# A nanobody against a peptidylprolyl isomerase

Our target was a eukaryotic peptidylprolyl isomerase: MEWIPVSKDGQVKKRIITQGSGAELPPHGSKVSVHYTGTLTNGKKFDSSVDRGTPFSFNLGLGQVIRGWDLGVKTMKKGEKAILEIPSEYAYGSQEIPKLIPANSTLIFEVELLSWK

The starting nanobody, numbered sequentially along its chain: QVQLVETGGGLVQPGGSLRLSCTASGFTFSYYAMNWVRQAPGKGLEWLSGIRGYGGTAYYADSVKGRFTISRDNAKNTLYLQMNSLQPDDTAVYFCAKPASLVAFGGNVEDFDIWGQGTQVTVSS

Structure prediction before any mutation:
Amino acid sequence: MEWIPVSKDGQVKKRIITQGSGAELPPHGSKVSVHYTGTLTNGKKFDSSVDRGTPFSFNLGLGQVIRGWDLGVKTMKKGEKAILEIPSEYAYGSQEIPKLIPANSTLIFEVELLSWK
Amino acid sequence: QVQLVETGGGLVQPGGSLRLSCTASGFTFSYYAMNWVRQAPGKGLEWLSGIRGYGGTAYYADSVKGRFTISRDNAKNTLYLQMNSLQPDDTAVYFCAKPASLVAFGGNVEDFDIWGQGTQVTVSS
């Protein structure tokens, strides 16, 4: 399985774990529904919609989420599960979230695109 | 017990100013983007502004840009909204809210999992 660049500069990448179906990608502005788990590069989990038991939704491409998610999720097919590797510039940058996400952290997300509308 | 409590609403004349506060308890306030949302009489929810947990980056709906300023004090678990140049169509119940997800900043009120009870702002002569 290869890393696929999803940003123009190649810094945000995805690796497909489960192929999605069909040829369609979610349109810009559509309300996407995902499950995700976020970890640091050392494997420490910091957030998960799976743990909460409820899918997470947002309107794609509108800056409602960290930039790496807008770039990555727009490339995903329905039912696709992928690992997003998001450098700090496309996440929280030099700002830490104390005791949770160090400054300048690369974030790893396993994301499953469930649907959109 | 997770709670958001808004204060600072009231009656103000057109052109006036108000500062709203929202005090959080029962969760780690600084981890989450915090948001202000309003509901005018007979209208739906309108997202107004959000601010990241750290770094102070703030976002505004076009309807309030330049008039409203969001801020936060993480040491006091308090979110603020400074509202200037208020007009009658700013009359609404104002809520603070947070998204469930750390990756979310705001803009989509349907993703907010914790809401305050709201504070009434009335702009009338």

Every structure here, and every gain, loss or tie, was a computational estimate rather than a measurement.

## CDR1 and the flank of CDR3

Let's begin with Y31M/G107D. The binder's Y31, in CDR1, lay against target I97 and L100 and hydrogen-bonded to the backbone of P98, while its G107, in CDR3, grazed target Q64. The predicted affinity trailed that of the start. M31 kept the nonpolar contacts but lost the hydrogen bond, and binder D107 and G106 both bonded to target Q64. The missing hydroxyl may have mattered, but the changes came together.

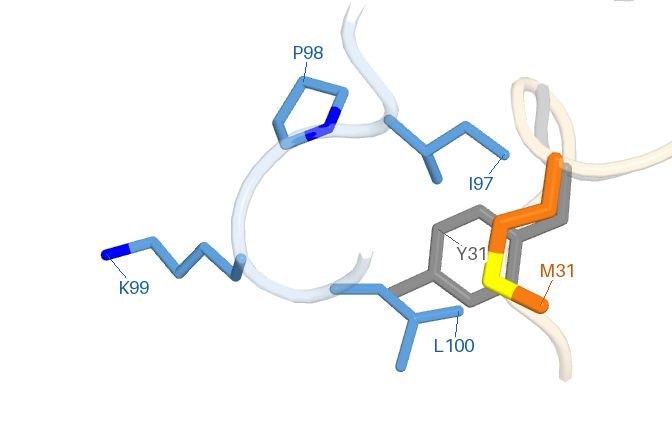
Y31M, with the old side chain in gray, the new one in orange, and target I97, P98, K99 and L100 in blue. Each close-up shows one of several predicted models, with close polar atoms joined by dashes; some don't hold up in repeat predictions, and the text doesn't count them.

The next design, D111A, replaced a CDR3 aspartate that rested on target F56. After this change, the computed affinity was higher, and this became our working design. Alanine still touched F56, so the gain plausibly came from removing a charge that was costly to hold against a nonpolar ring.

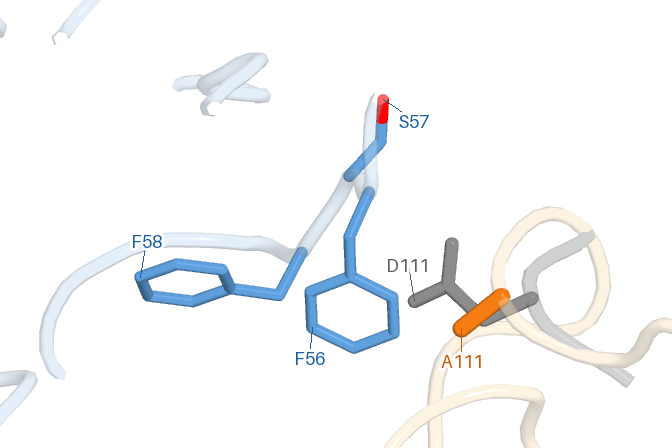
D111A beside target F56, S57 and F58.

Y31I took us back to the tyrosine that met target I97, P98 and L100. Applied to the working design, it was predicted to disfavor binding. Isoleucine reached only I97, and the binder's Y54 lost touch with that same residue. Tyrosine apparently offered a combination of reach and hydrogen bonding that neither replacement could supply.

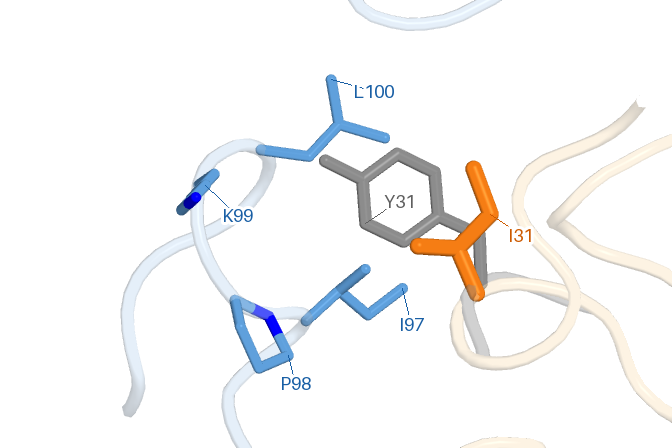
Y31I beside the target loop from I97 to L100.

## CDR3 along the target's Q64 loop and F56 strand

Then came F105M/G107A. Binder F105 sat against target Q64, V65 and I66, its backbone bonded to that of Q64, which binder G107 only brushed. The predicted call: worse. Both new residues kept those contacts, although elsewhere binder Y31 lost its bond to target P98. Perhaps flexible methionine filled the site less well than a ring, but the alanine could also have been responsible.

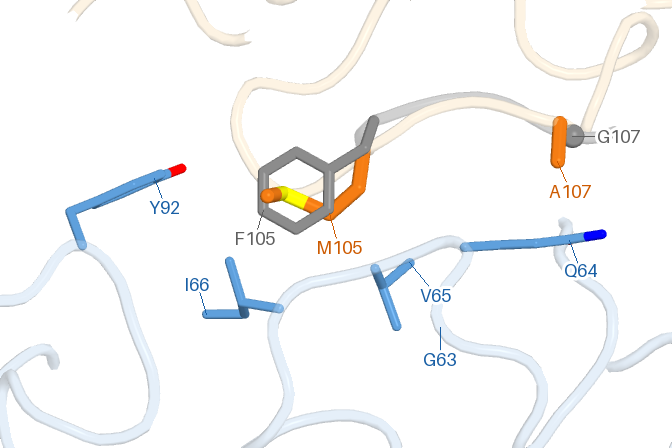
F105M/G107A with target Q64, V65, I66 and Y92.

Next door, G106Y replaced a glycine that scarcely met target Q64. The modelled affinity conferred by G106Y exceeded that of the working design, and the change was kept. The tyrosine lay over target G63 and Q64 and hydrogen-bonded to the backbone of L62, while binder N108 picked up target S57 and F58. A glycine such as G63 leaves the backbone exposed, which probably gave the ring a place to rest.

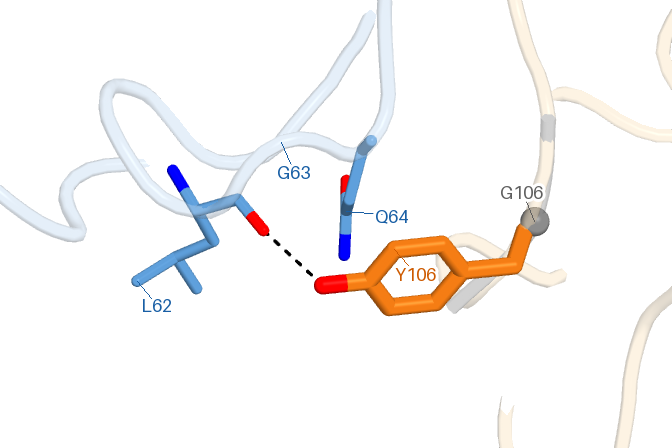
G106Y beside target L62, G63 and Q64.

A111N exchanged the alanine on target F56 for an amide. Afterward, the predicted affinity was far lower. Yet asparagine kept F56 and added a hydrogen bond to the backbone of target S57. Notice what happened to binder N108: it gave up target S57 and F58 and bonded to N59. A larger polar residue at 111 may have competed with this neighbor, besides being costly to strip of water.

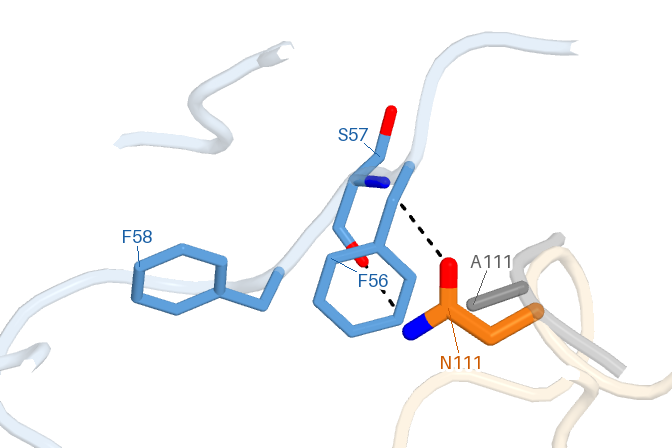
A111N beside target F56, S57 and F58.

F105V changed the ring that by now touched target Y92 as well as Q64, V65 and I66. In the model, it strongly disfavored binding. Valine preserved the backbone bond but reached neither I66 nor Y92, and binder N108 lost contacts too. The short, branched side chain probably could not span this hydrophobic patch.

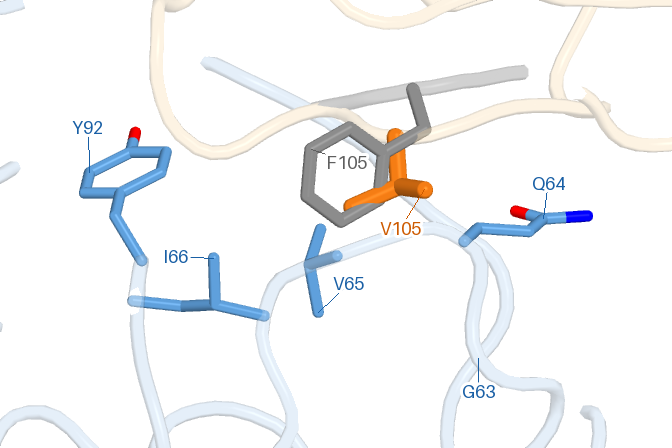
F105V with target Q64, V65, I66 and Y92.

## CDR3 around the target's Y36 and D47

Now consider L102H. The binder's leucine nestled against target F46 and D47, while its backbone bonded to D47 and Y92. The computed call: far worse. Histidine retained all of that, and added target L100 and a bond to the backbone of F46, so its contacts did not explain the drop. One possibility is the cost of burying a polar ring.

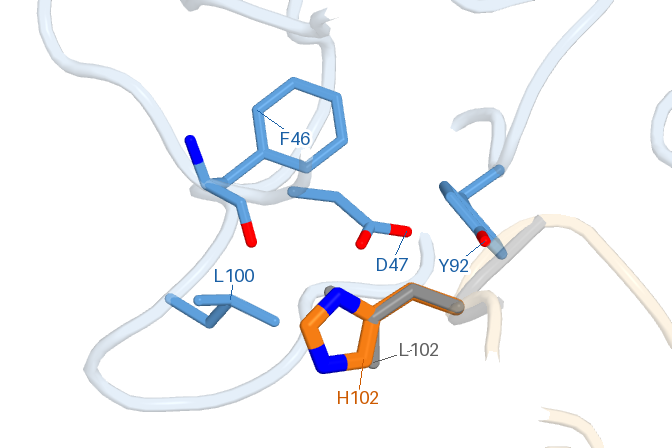
L102H among target F46, D47, Y92 and L100.

S101F replaced a serine that hydrogen-bonded to target Y36 and D47 and touched F56. Its expected affinity fell far behind that of the working design. Phenylalanine lost the bonds and spread toward target S49 and R52, while binder L102 came away from target F46. The ring seems to have been too bulky for the loop to stay properly seated.

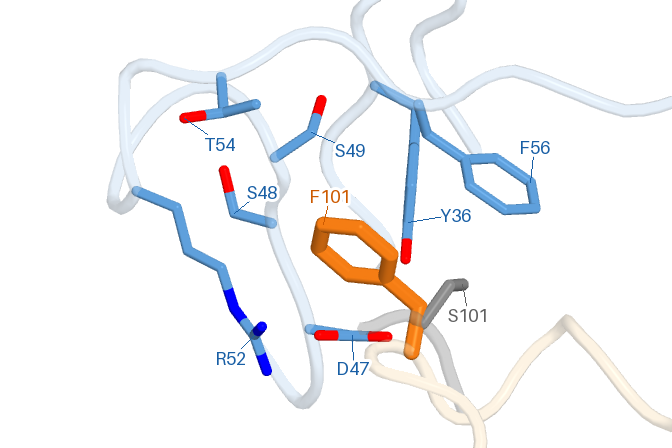
S101F among target Y36, D47, S49, R52 and F56.

S101A/A111G trimmed that same serine, along with the alanine on target F56. After these changes, the predicted affinity was higher, and both were carried forward. A101 lay against target Y36 and F56 without the serine's hydrogen bonds, and G111 hardly touched the target. Binder L102 gained target L100, binder N108 switched its bonding from target S57 to N59, and binder E110 formed a salt bridge with target K117. Smaller residues may have let the loop settle, though neither change could be credited alone.

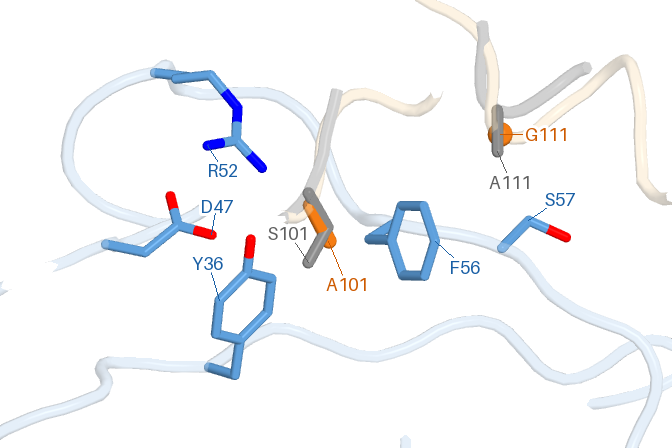
S101A/A111G with target Y36, D47, R52, F56 and S57.

L102K/Y106D put charges in place of the leucine on target F46, D47 and L100 and the tyrosine on target L62, G63 and Q64. Applied to the working design, the pair was predicted to disfavor binding heavily. Lysine made a salt bridge with D47 but traded its nonpolar contact with F46 for a bond to that residue's backbone. Aspartate merely skimmed G63 and Q64. Burying a charge, losing the ring, or both could have outweighed the new bridge.

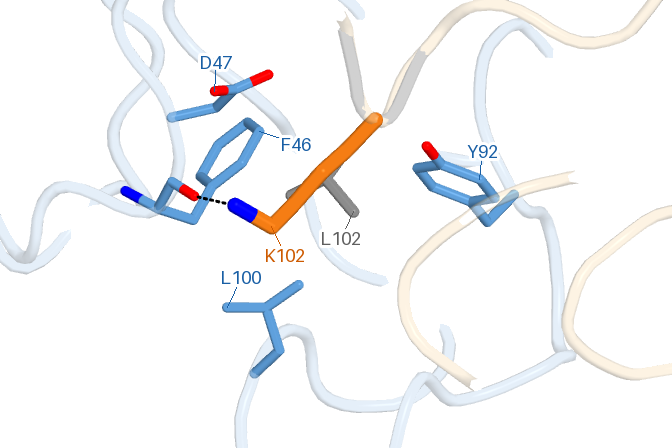
L102K among target F46, D47, Y92 and L100.

## CDR2 and the middle of CDR3

Over in CDR2, Y54H altered a tyrosine leaning on target Q95, I97 and P98. The computed affinity roughly equaled that of the working design, which stayed as it was. Histidine touched only Q95, suggesting that the other contacts from this position contributed little.

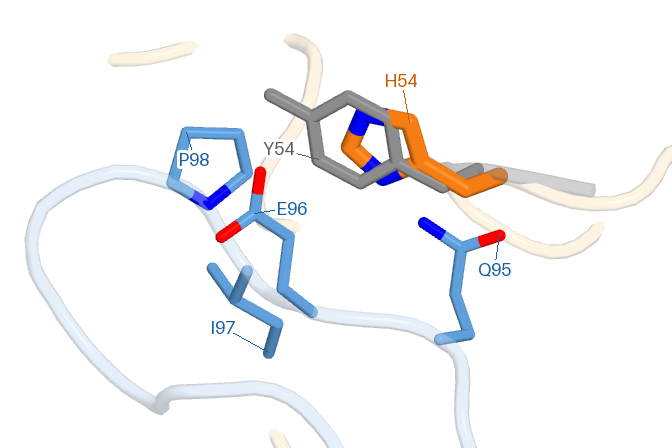
Y54H beside the target loop from Q95 to P98.

A101S/Y106G restored starting residues in place of the alanine on target Y36 and F56 and the tyrosine along target L62 to Q64. After this reversal, the modelled affinity was lower. Serine recovered its bonds to target Y36 and D47, while glycine left only a faint contact with Q64. Given what G106Y had done alone, losing the tyrosine was a likely contributor, and the serine's own effect remained unclear.

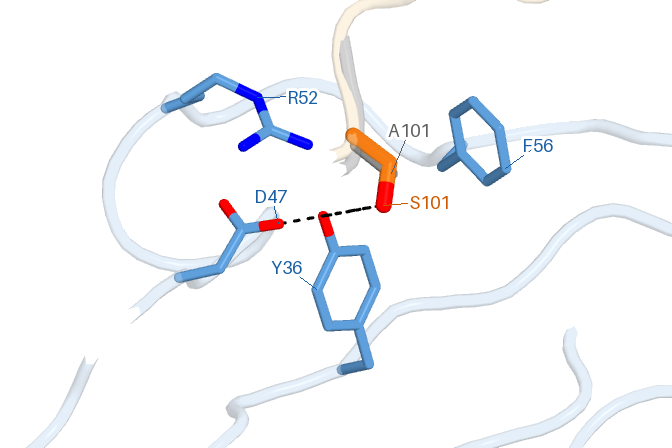
A101S with target Y36, D47, R52 and F56.

## The acidic residues of CDR3

E110D shortened a glutamate that formed salt bridges with target K31 and K117. Applied to the working design, it was about neutral for predicted binding and was not adopted. Aspartate held only the bridge to K31. The one to K117 was apparently worth little, as is common when water competes for surface charges.

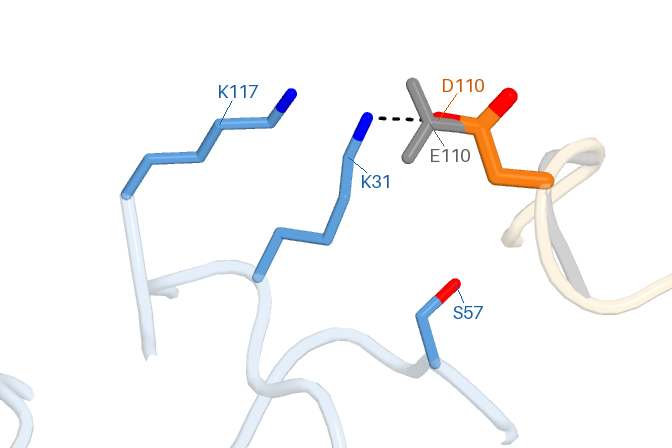
E110D near target K31, S57 and K117.

D113N removed the charge from a binder residue with no lasting hold on the target. The predicted call: no real difference, so the aspartate stayed. Asparagine found no steady partner either, which presumably explained the tie.

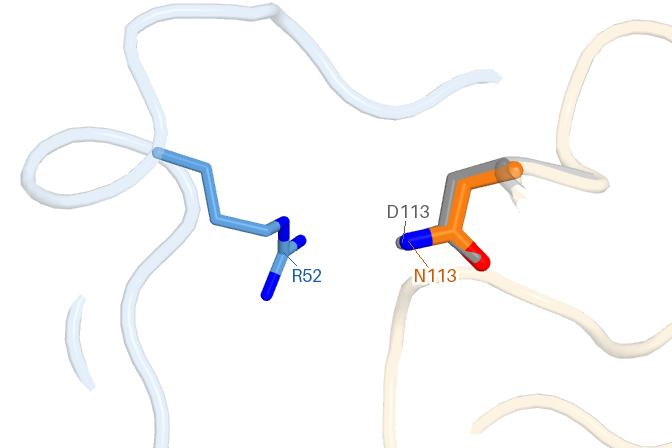
D113N shown with target R52.

And what about the charge at 110? E110S took away the acid that paired with target K31 and K117. The expected affinity about matched that of the working design, which again kept its glutamate. Serine hydrogen-bonded to K31, so a neutral polar contact seemed to serve as well as the salt bridges.

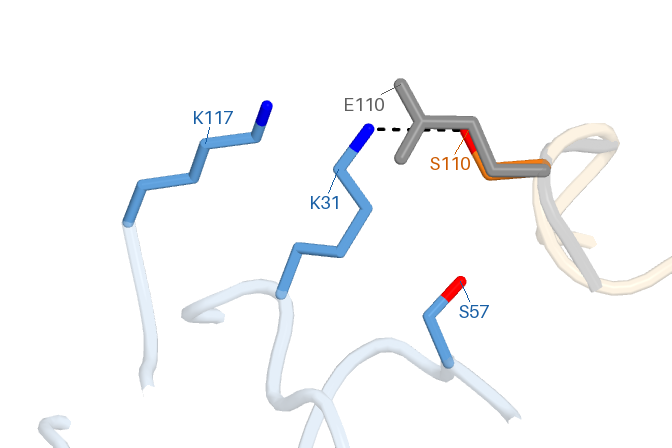
E110S near target K31, S57 and K117.

## The hydrophobic residues of CDR3

L102F/N108L changed the leucine on target F46, D47 and L100, together with an asparagine that touched target K31 and F58 and bonded to N59. After these changes, the computed affinity was lower. Phenylalanine found no partners beyond leucine's, and L108 stayed in contact but could not make the bond to N59. Either crowding at 102 or that missing bond might account for the result.

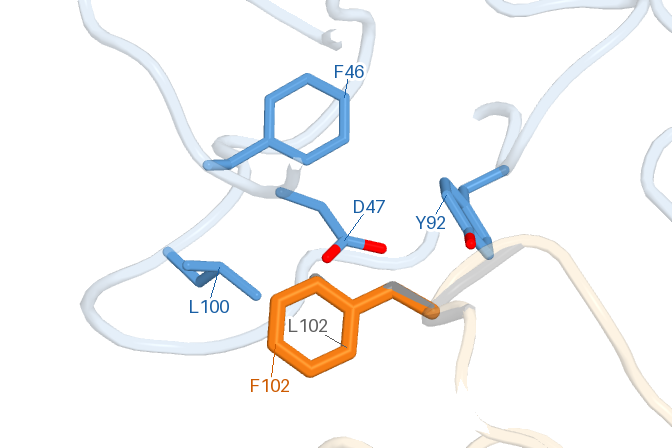
L102F among target F46, D47, Y92 and L100.

F105L put leucine where the ring met target Q64, V65, I66 and Y92. Applied to the working design, it disfavored binding in the prediction. Leucine kept all but Y92, and neighboring CDR3 contacts rearranged, with binder Y106 and G107 gaining backbone bonds to target Q64. As with valine, being hydrophobic was apparently no substitute for the ring's size and shape.

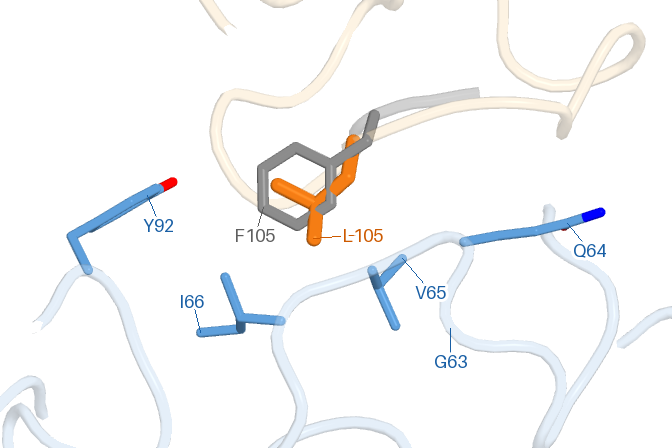
F105L with target Q64, V65, I66 and Y92.

## The interface as a whole

The best design overall carried S101A/G106Y/D111G relative to the start. It was predicted to bind far better, with a confidently modelled interface.

Its sequence was: QVQLVETGGGLVQPGGSLRLSCTASGFTFSYYAMNWVRQAPGKGLEWLSGIRGYGGTAYYADSVKGRFTISRDNAKNTLYLQMNSLQPDDTAVYFCAKPAALVAFYGNVEGFDIWGQGTQVTVSS

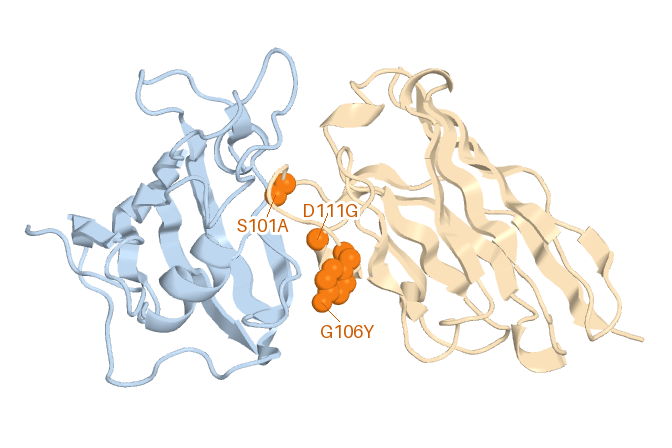
The final complex, with the target in pale blue, the binder in pale orange, and the side chains that differ from the start as orange spheres.

So what did this target want? The predictions favored a CDR3 with a hydrophobic center: leucine at 102 against target F46 and L100, phenylalanine at 105 across target V65, I66 and Y92, and tyrosine at 106 over target G63 and Q64. Backbone hydrogen bonds tied this loop to target D47, Q64, I66 and Y92. Binder V103 sat against target I66, W69 and F109, though it was never varied.

Around that center, the predictions favored small residues at binder positions 101 and 111, beside target F56, and a tyrosine at 31 that could bond to the backbone of target P98. Binder positions 54, 110 and 113 tolerated the changes tried. The predictions argued against bulk at 101, polar or charged side chains at 102, loss of the rings at 31, 105 and 106, and aspartate or asparagine at 111. Above all, they favored a good fit over an extra hydrogen bond or salt bridge.